The target is the bacterial Co2+/Mg2+ efflux protein ApaG.

Target sequence: MTPEGAKAPFSRTTHDITVSVRPLYLETESNLFSRKFVFAYFIRIENRGDRTVQLLRRHWLITHDTGKVEEVEGEGVIGKQPFISPGQFHEYNSFCILESMEGFMEGTYTMQRSGGERFEVEIPRFFLKAMSN

Starting nanobody, numbered sequentially along the chain: QWQLVESGGGLVQAGGSLRLSCTASGRTSGIYANGWYRQTAGNEREWVAFIFSRGVTLYADSVKGRFTISRDNAKNTVYLQMNSLKPEDTAVYYCARWVLRDSKNGFEIYWGQGTPVTVSS

The two are predicted to dock like this:
């Protein structure tokens, strides 16, 4: 069971940076009784541009099917602010807990080019559905 | 902050076995999951396995049936038993610990330093 072979990822390219996300429902870590639905998500960030970028910050919006929106913001991803050279990529995974069986995540990364220019890269909205993968 | 220390890597022939260990050197509260990741030269770190706080395990398809993650809570140690090793399993193996700081989506990950594994023809 791995996101690598299960589904086509959600994907978007902004400023020559491609962000791809593969969500995975974790049934055994979820609890319908307490309304906790746990997902892993696997992200790939590919630099298709011609300059090295550094990922500085992440900004997530997590929307539950109830309409509740949670915001998560902070420096880096999983404790890192990776540099991504042209033609290279950075991958990581993390978890998300929904209070409903369905919802979605979306957001942005703040990136910085060599030379100091900052810009935002879109993280595609990806749907989270509590069902077999 | 406490550290995760991997051990047990080395050189092994294809078809052989290795057992990796990951020991935490301090107290940690809020542990959600422990995991193993691996990284080959020129590539990004890929996920291999999780063991969750309740003891449930999850594996990447490429290692399912060959690798087993387990833990010994008394020793604050997580293991990765790697059987039927293949040359493509050659990588630096990293243990990781996922911590949930609050009841919302405050997940954090802590990494070990890595232990190299080489599987020869």
């Amino acid at each position: 069971m791995t996101p690598e072979g299960a589904k086509a990822p959600f994907s978007r390219t902004t400023h020559d940076i491609t962000v791809s996300v593969r969500p995975l429902y974790l049934e055994t870590e979820s609890n319908l009784f307490s309304r906790k639905f746990v997902f892993a998500y696997f992200i790939r960030i590919e630099n298709r541009g011609d300059r090295t970028v550094q990922l500085l910050r992440r900004h997530w919006l997590i929307t539950h099917d109830t309409g509740k929106v949670e915001e998560v913001e902070g420096e880096g991803v999983i404790g890192k602010q990776p540099f991504i050279s042209p033609g290279q990529f950075h991958e990581y995974n993390s978890f998300c807990i929904l209070e409903s069986m369905e919802g979605f995540m979306e957001g942005t990364y703040t990136m910085q080019r060599s030379g100091g220019e900052r810009f935002e890269v879109e993280i595609p909205r990806f749907f989270l559905k509590a069902m077999s993968n | 902050q406490w550290q995760l220390v991997e051990s047990g890597g080395g050189l092994v022939q294809a078809g052989g076995s290795l057992r990796l260990s990951c020991t935490a050197s301090g107290r940690t509260s809020g542990i959600y999951a422990n995991g193993w990741y691996r990284q080959t030269a020129g590539n990004e770190r890929e996920w291999v396995a999780f063991i969750f706080s309740r003891g449930v395990t999850l594996y990447a398809d490429s290692v399912k049936g060959r690798f087993t993650i387990s833990r010994d809570n008394a020793k604050n140690t997580v293991y990765l038993q790697m059987n039927s090793l293949k040359p493509e399993d050659t990588a630096v193996y990293y243990c990781a610990r996922w911590v949930l700081r609050d009841s919302k989506n405050g997940f954090e990950i802590y990494w070990g330093q890595g232990t190299p594994v080489t599987v020869s023809s």

Every structure and every effect on binding described here is computed rather than measured.

## Candidate 1: S53P/V56N

Per the model, the CDR2 double swap S53P/V56N probably enhances recognition of the target greatly. The binder's Val56 only rests against target Thr28, whereas Asn56 keeps that contact and hydrogen-bonds to both Thr28 and Glu29 in the same helix. Binder Pro53 grazes Glu29, where serine has no stable partner.

A polar side chain plausibly suits this polar helix, but the swaps arrive together, so neither can claim the gain alone. Both enter the template, the running best on which each new candidate is built.

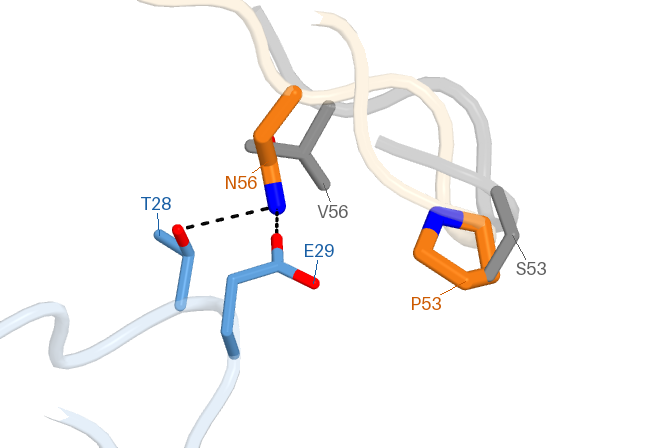
S53P/V56N beside target Thr28 and Glu29, with old side chains in gray, new ones in orange and target residues in blue. Dashes in these pictures mark polar contacts in a single prediction; some don't hold up in repeat predictions, and the text doesn't count them.

## Candidate 2: F107L

The F107L variant is predicted to associate far less readily than the template. Phe107, in the binder's CDR3, lies against Phe95 and Ile97, a hydrophobic patch on a target strand. With leucine, the model finds no reliable arrangement of the complex, so the new contacts are unknown. Hydrophobicity alone may be insufficient without the broad, flat ring. The template keeps Phe107.

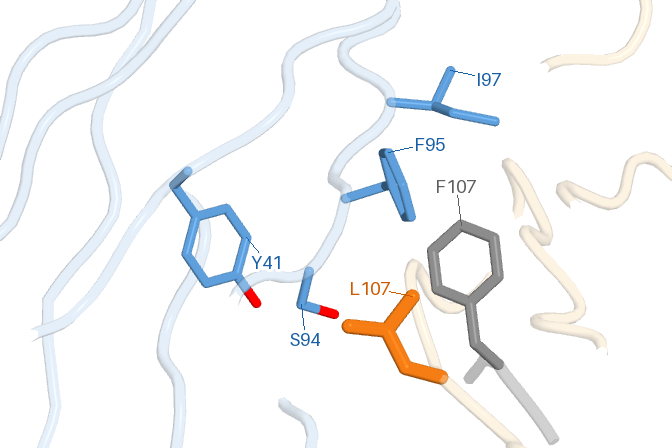
F107L with target Tyr41, Ser94, Phe95 and Ile97.

## Candidate 3: N105V

Following N105V in CDR3, the complex shows severely impaired binding in the model. Binder Asn105 does two jobs: it fits against target Ile62, Cys96 and Ile97, and it hydrogen-bonds to Glu70 and the backbone of Ile97. Valine touches target Ile62 and Val72, but its side chain cannot form hydrogen bonds. Losing the amide probably costs more than the nonpolar contact repays, and Asn105 stays.

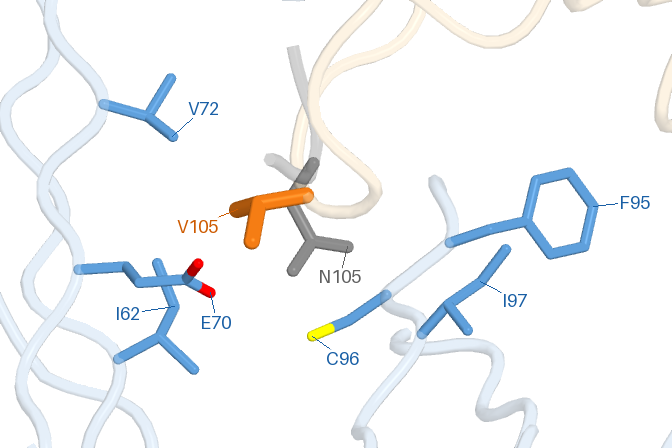
N105V among target Ile62, Glu70, Val72, Cys96 and Ile97.

## Candidate 4: F50N

If F50N is made in CDR2, predicted binding is likely to be comparable. The binder's Phe50 leans on target Asn93 and Phe95, and Asn50 exchanges this packing for a hydrogen bond to Asn93. Binder Tyr37 and Arg54 also gain hydrogen bonds to the target backbone. The polar gains may offset the lost ring, and with no clear advantage the template is unchanged.

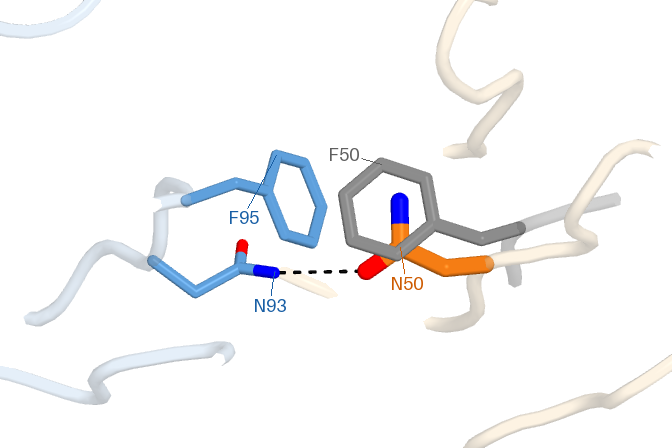
F50N beside target Asn93 and Phe95.

## Candidate 5: N105S

Per the model, N105S probably impairs recognition of the target. Serine is polar, yet it holds no lasting contact, and the hydrogen bonds to target Glu70 and the Ile97 backbone disappear. Binder Trp111 also lets go of target Ile78. Taken with the valine result, this suggests that the position needs the reach of asparagine as well as its polarity. The swap is set aside.

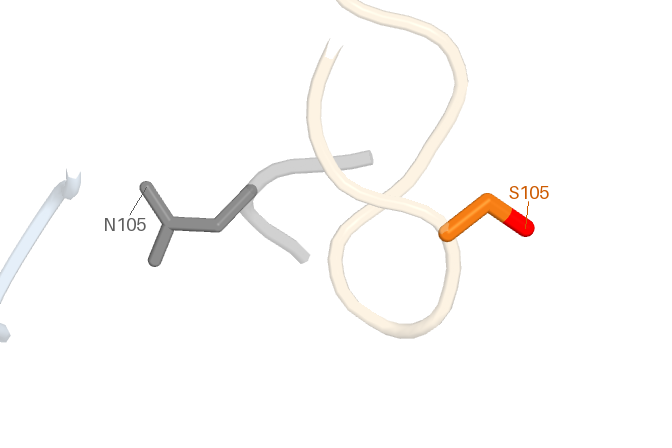
N105S, with the old binder laid onto the new pose and no target residue near enough to draw.

## Candidate 6: N56R

The N56R variant is expected to associate much less readily than the template. Binder Asn56 hydrogen-bonds to target Thr28 and Glu29, while arginine leaves both and bonds to the backbone of target Tyr25. A positive charge might seem a natural partner for Glu29, but no salt bridge appears, perhaps because the long side chain overshoots it. The template is retained.

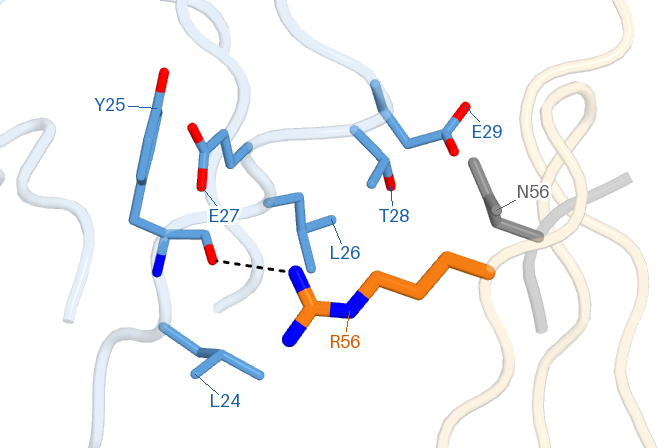
N56R along the target stretch from Leu24 to Glu29.

## Candidate 7: F107Y

Following F107Y, computed binding falls sharply. Tyrosine adds only a hydroxyl to the binder ring that covers target Phe95 and Ile97, yet the model can no longer place the binder with confidence. There are thus no dependable contacts to explain the loss. Since leucine also fares badly, the site seems to prefer a ring that is entirely nonpolar, and Phe107 remains.

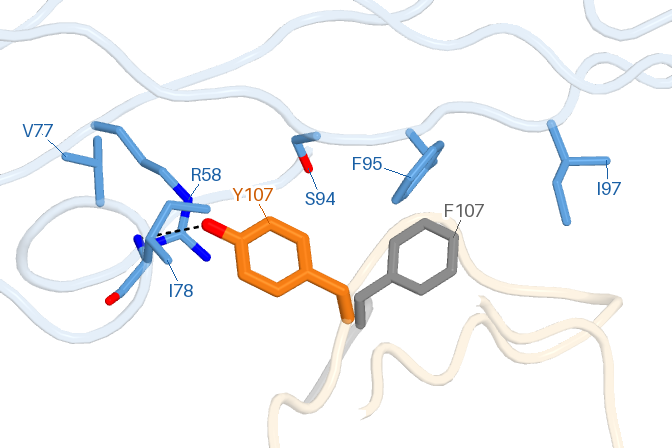
F107Y with target Arg58, Val77, Ile78, Ser94, Phe95 and Ile97.

## Candidate 8: N56T

If N56T is made, binding is predicted to be better. Where binder Asn56 divides its contacts between target Thr28 and Glu29, Thr56 concentrates on Glu29, packing against it and hydrogen-bonding through both side chain and backbone. Nearby, binder Arg54 settles against Thr28 and Glu29 and adds a bond from its own backbone to Glu29. A compact polar residue apparently lets CDR2 sit snugly on the helix. Thr56 joins the template.

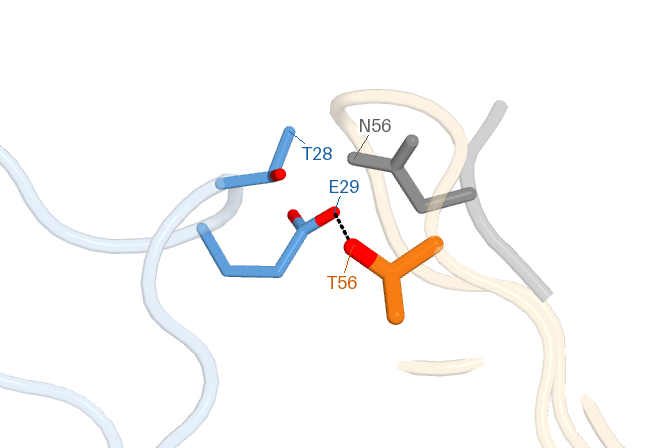
N56T beside target Thr28 and Glu29.

## Candidate 9: P53L/N105G

Per the model, P53L/N105G probably impairs recognition severely. In CDR2, Leu53 makes a backbone hydrogen bond to target Glu29, which proline only brushes. In CDR3, Gly105 gives up all of asparagine's contacts, and binder Lys104 loses its salt bridge to target Glu99. The earlier swaps at position 105 make glycine the likelier cause, although this pair cannot separate the two effects. Neither is carried forward.

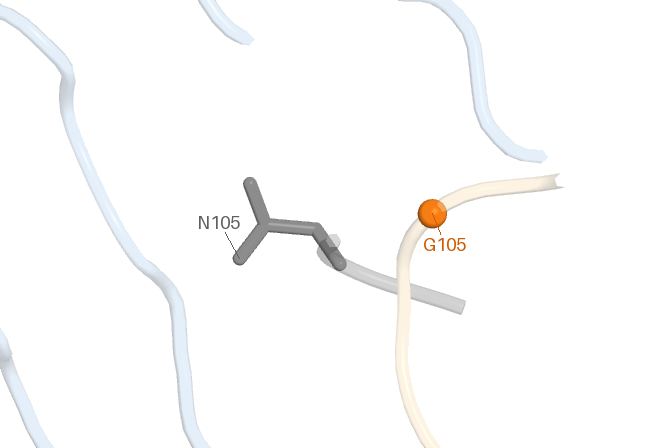
N105G, with the old binder superimposed on the new pose and no target residue close enough to show.

## Candidate 10: P53H

The P53H variant associates less readily than the template in the model. Proline and histidine each make only glancing contact with target Glu29, and binder Tyr37 even gains a hydrogen bond to target Asn93, so the contacts do not explain the decline. Proline restricts the backbone and might help shape CDR2, but that is conjecture. Pro53 is kept.

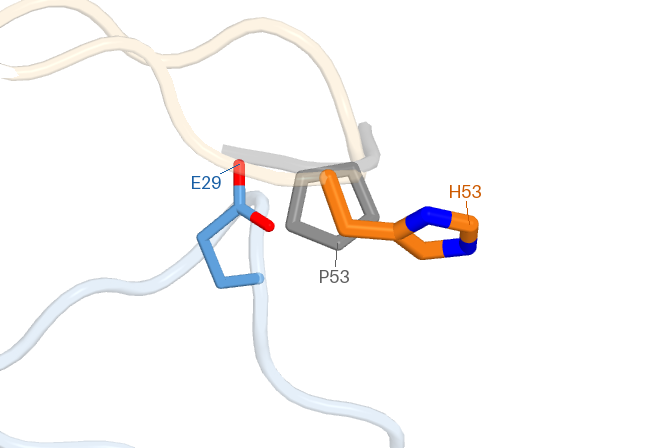
P53H near target Glu29.

## Candidate 11: K104L

Following K104L in CDR3, the complex shows improved predicted binding. Binder Lys104 forms a salt bridge with target Glu99, whereas Leu104 nestles among target Lys36, Glu70, Ile97 and Glu99.

Charged residues have nonpolar stems that a leucine can lie against, and a salt bridge exposed to water is often worth little. Broader packing therefore plausibly outweighs the lost charge pair. Leu104 becomes part of the template.

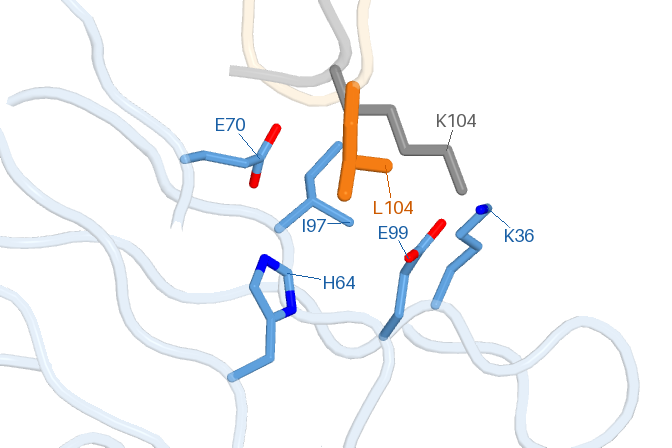
K104L among target Lys36, His64, Glu70, Ile97 and Glu99.

## Candidate 12: T56Y

If T56Y is made, binding is expected to be poorer. The binder's new ring spreads over target Leu26, Thr28 and Glu29, and its backbone still bonds to Glu29, but threonine's side-chain hydrogen bond is gone. Binder Gly55 also loses its bond to Glu29, and binder Leu58 parts from Leu26. As with arginine, bulk here seems to disturb the fit of the loop. Thr56 stays.

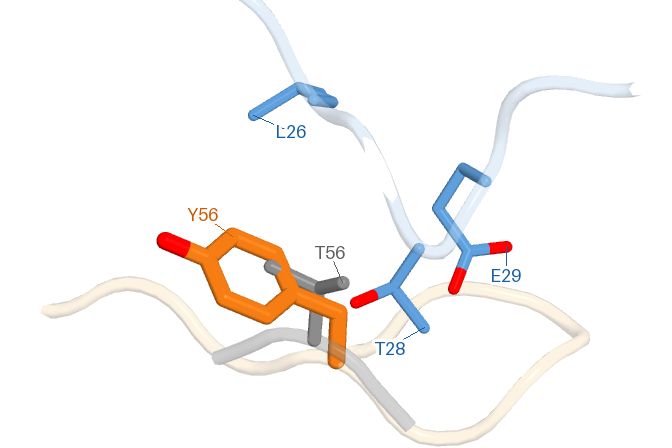
T56Y beside target Leu26, Thr28 and Glu29.

## Candidate 13: I31W/L104K

Per the model, I31W/L104K probably leaves recognition about as it is. In CDR1, Trp31 reaches target Ile97, while Ile31 has no regular partner, but binder Tyr32 and Ala33 lose their hydrophobic contacts. The restored Lys104 merely skims target Glu70 in place of leucine's broad packing. Tryptophan may compensate for the loss of leucine, though it is not tested alone. The template takes neither swap.

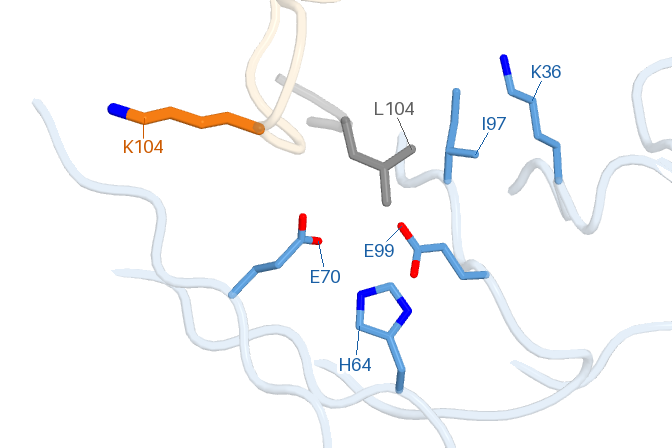
L104K among target Lys36, His64, Glu70, Ile97 and Glu99.

## Candidate 14: W98N

The W98N variant is predicted to associate far less readily than the template. Trp98, in the binder's CDR3, spans target Ile78, Ser94 and Phe95, whereas asparagine reaches only Phe95. The large indole appears to bridge a target loop and strand in a way that a small amide cannot. Trp98 is retained.

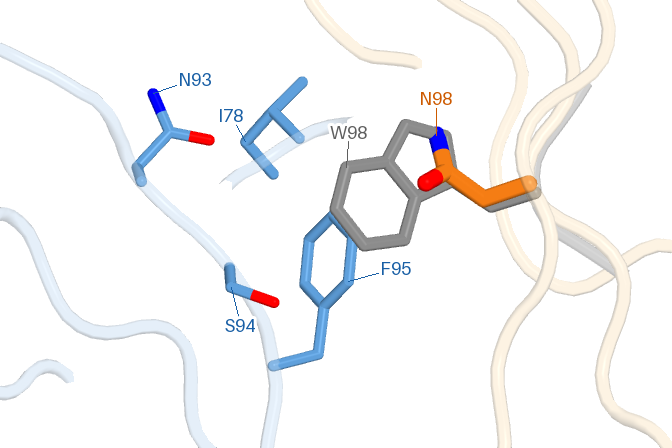
W98N with target Ile78, Asn93, Ser94 and Phe95.

## Candidate 15: A33K

Following A33K in CDR1, modelled binding is impaired. Alanine and lysine both touch target Phe95, but the surroundings change: binder Tyr32, Phe50 and Leu58 lose contact with target Val38, Phe95 and Leu24, respectively. A long, charged side chain probably crowds this hydrophobic region, so the template keeps Ala33.

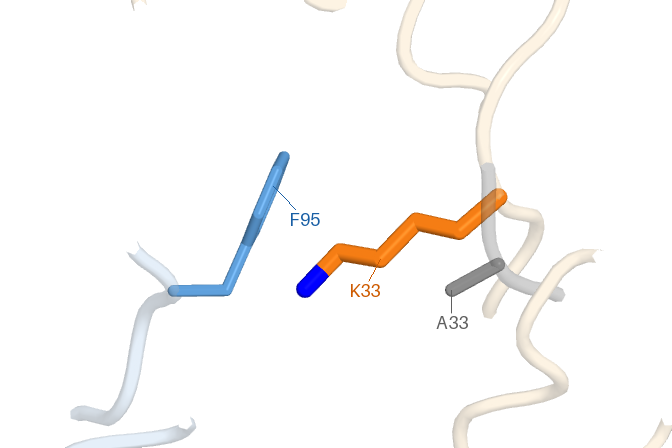
A33K beside target Phe95.

## Candidate 16: L100Q

If L100Q is made in CDR3, computed binding is likely to be comparable. Binder Leu100 scarcely reaches target Ile97, and glutamine makes no persistent contact. Binder Tyr32 slips off target Val38 at little apparent cost. Position 100 seems peripheral to the interface, and the swap is not adopted.

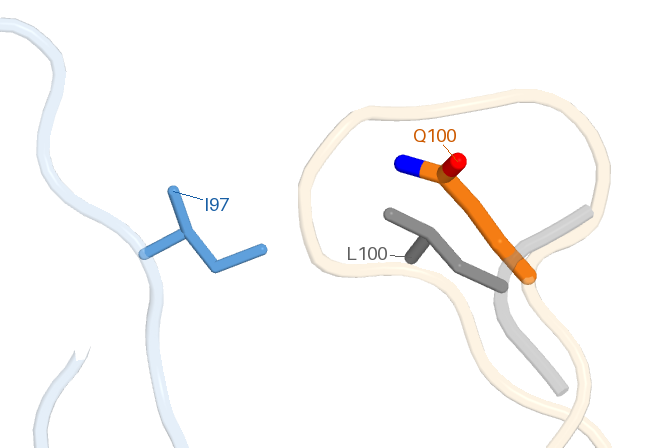
L100Q near target Ile97.

## The overall best design

Candidate 11 ranks highest. It differs from the start by S53P/V56T/K104L and is predicted to bind far better, with a confidently modelled interface.

Final sequence: QWQLVESGGGLVQAGGSLRLSCTASGRTSGIYANGWYRQTAGNEREWVAFIFPRGTTLYADSVKGRFTISRDNAKNTVYLQMNSLKPEDTAVYYCARWVLRDSLNGFEIYWGQGTPVTVSS

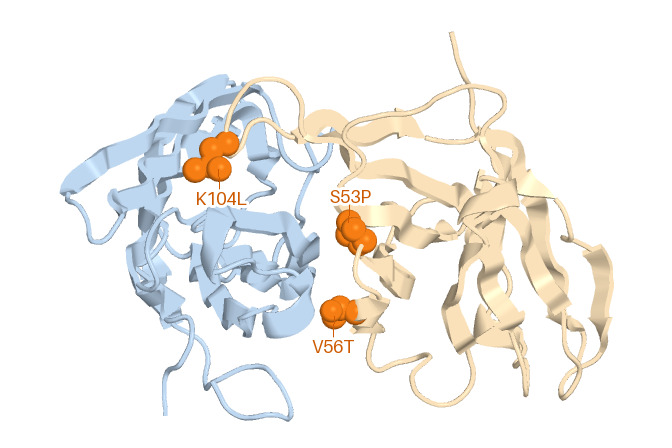
The whole final complex, with the target in pale blue, the binder in pale orange and the S53P/V56T/K104L side chains as orange spheres.

## What ApaG wants from a binder

The predictions favor nonpolar, largely aromatic cover for the target strand around Phe95 and Ile97. Binder Trp98 and Phe107 are central to it, with a small Ala33 alongside, and leucine outperforms lysine as a single swap at binder position 104.

They also favor short polar side chains at two sites. Binder Asn105 bonds to target Glu70 and the Ile97 backbone, and binder Thr56 engages target Glu29, with proline preferred over histidine at nearby position 53. Binder positions 50 and 100 are more forgiving, tolerating asparagine and glutamine respectively.

By these predictions, the things to avoid in the binder are bulk at position 56, a long charged residue at 33, a small polar replacement for Trp98, loss of the Asn105 amide, and even conservative changes to Phe107.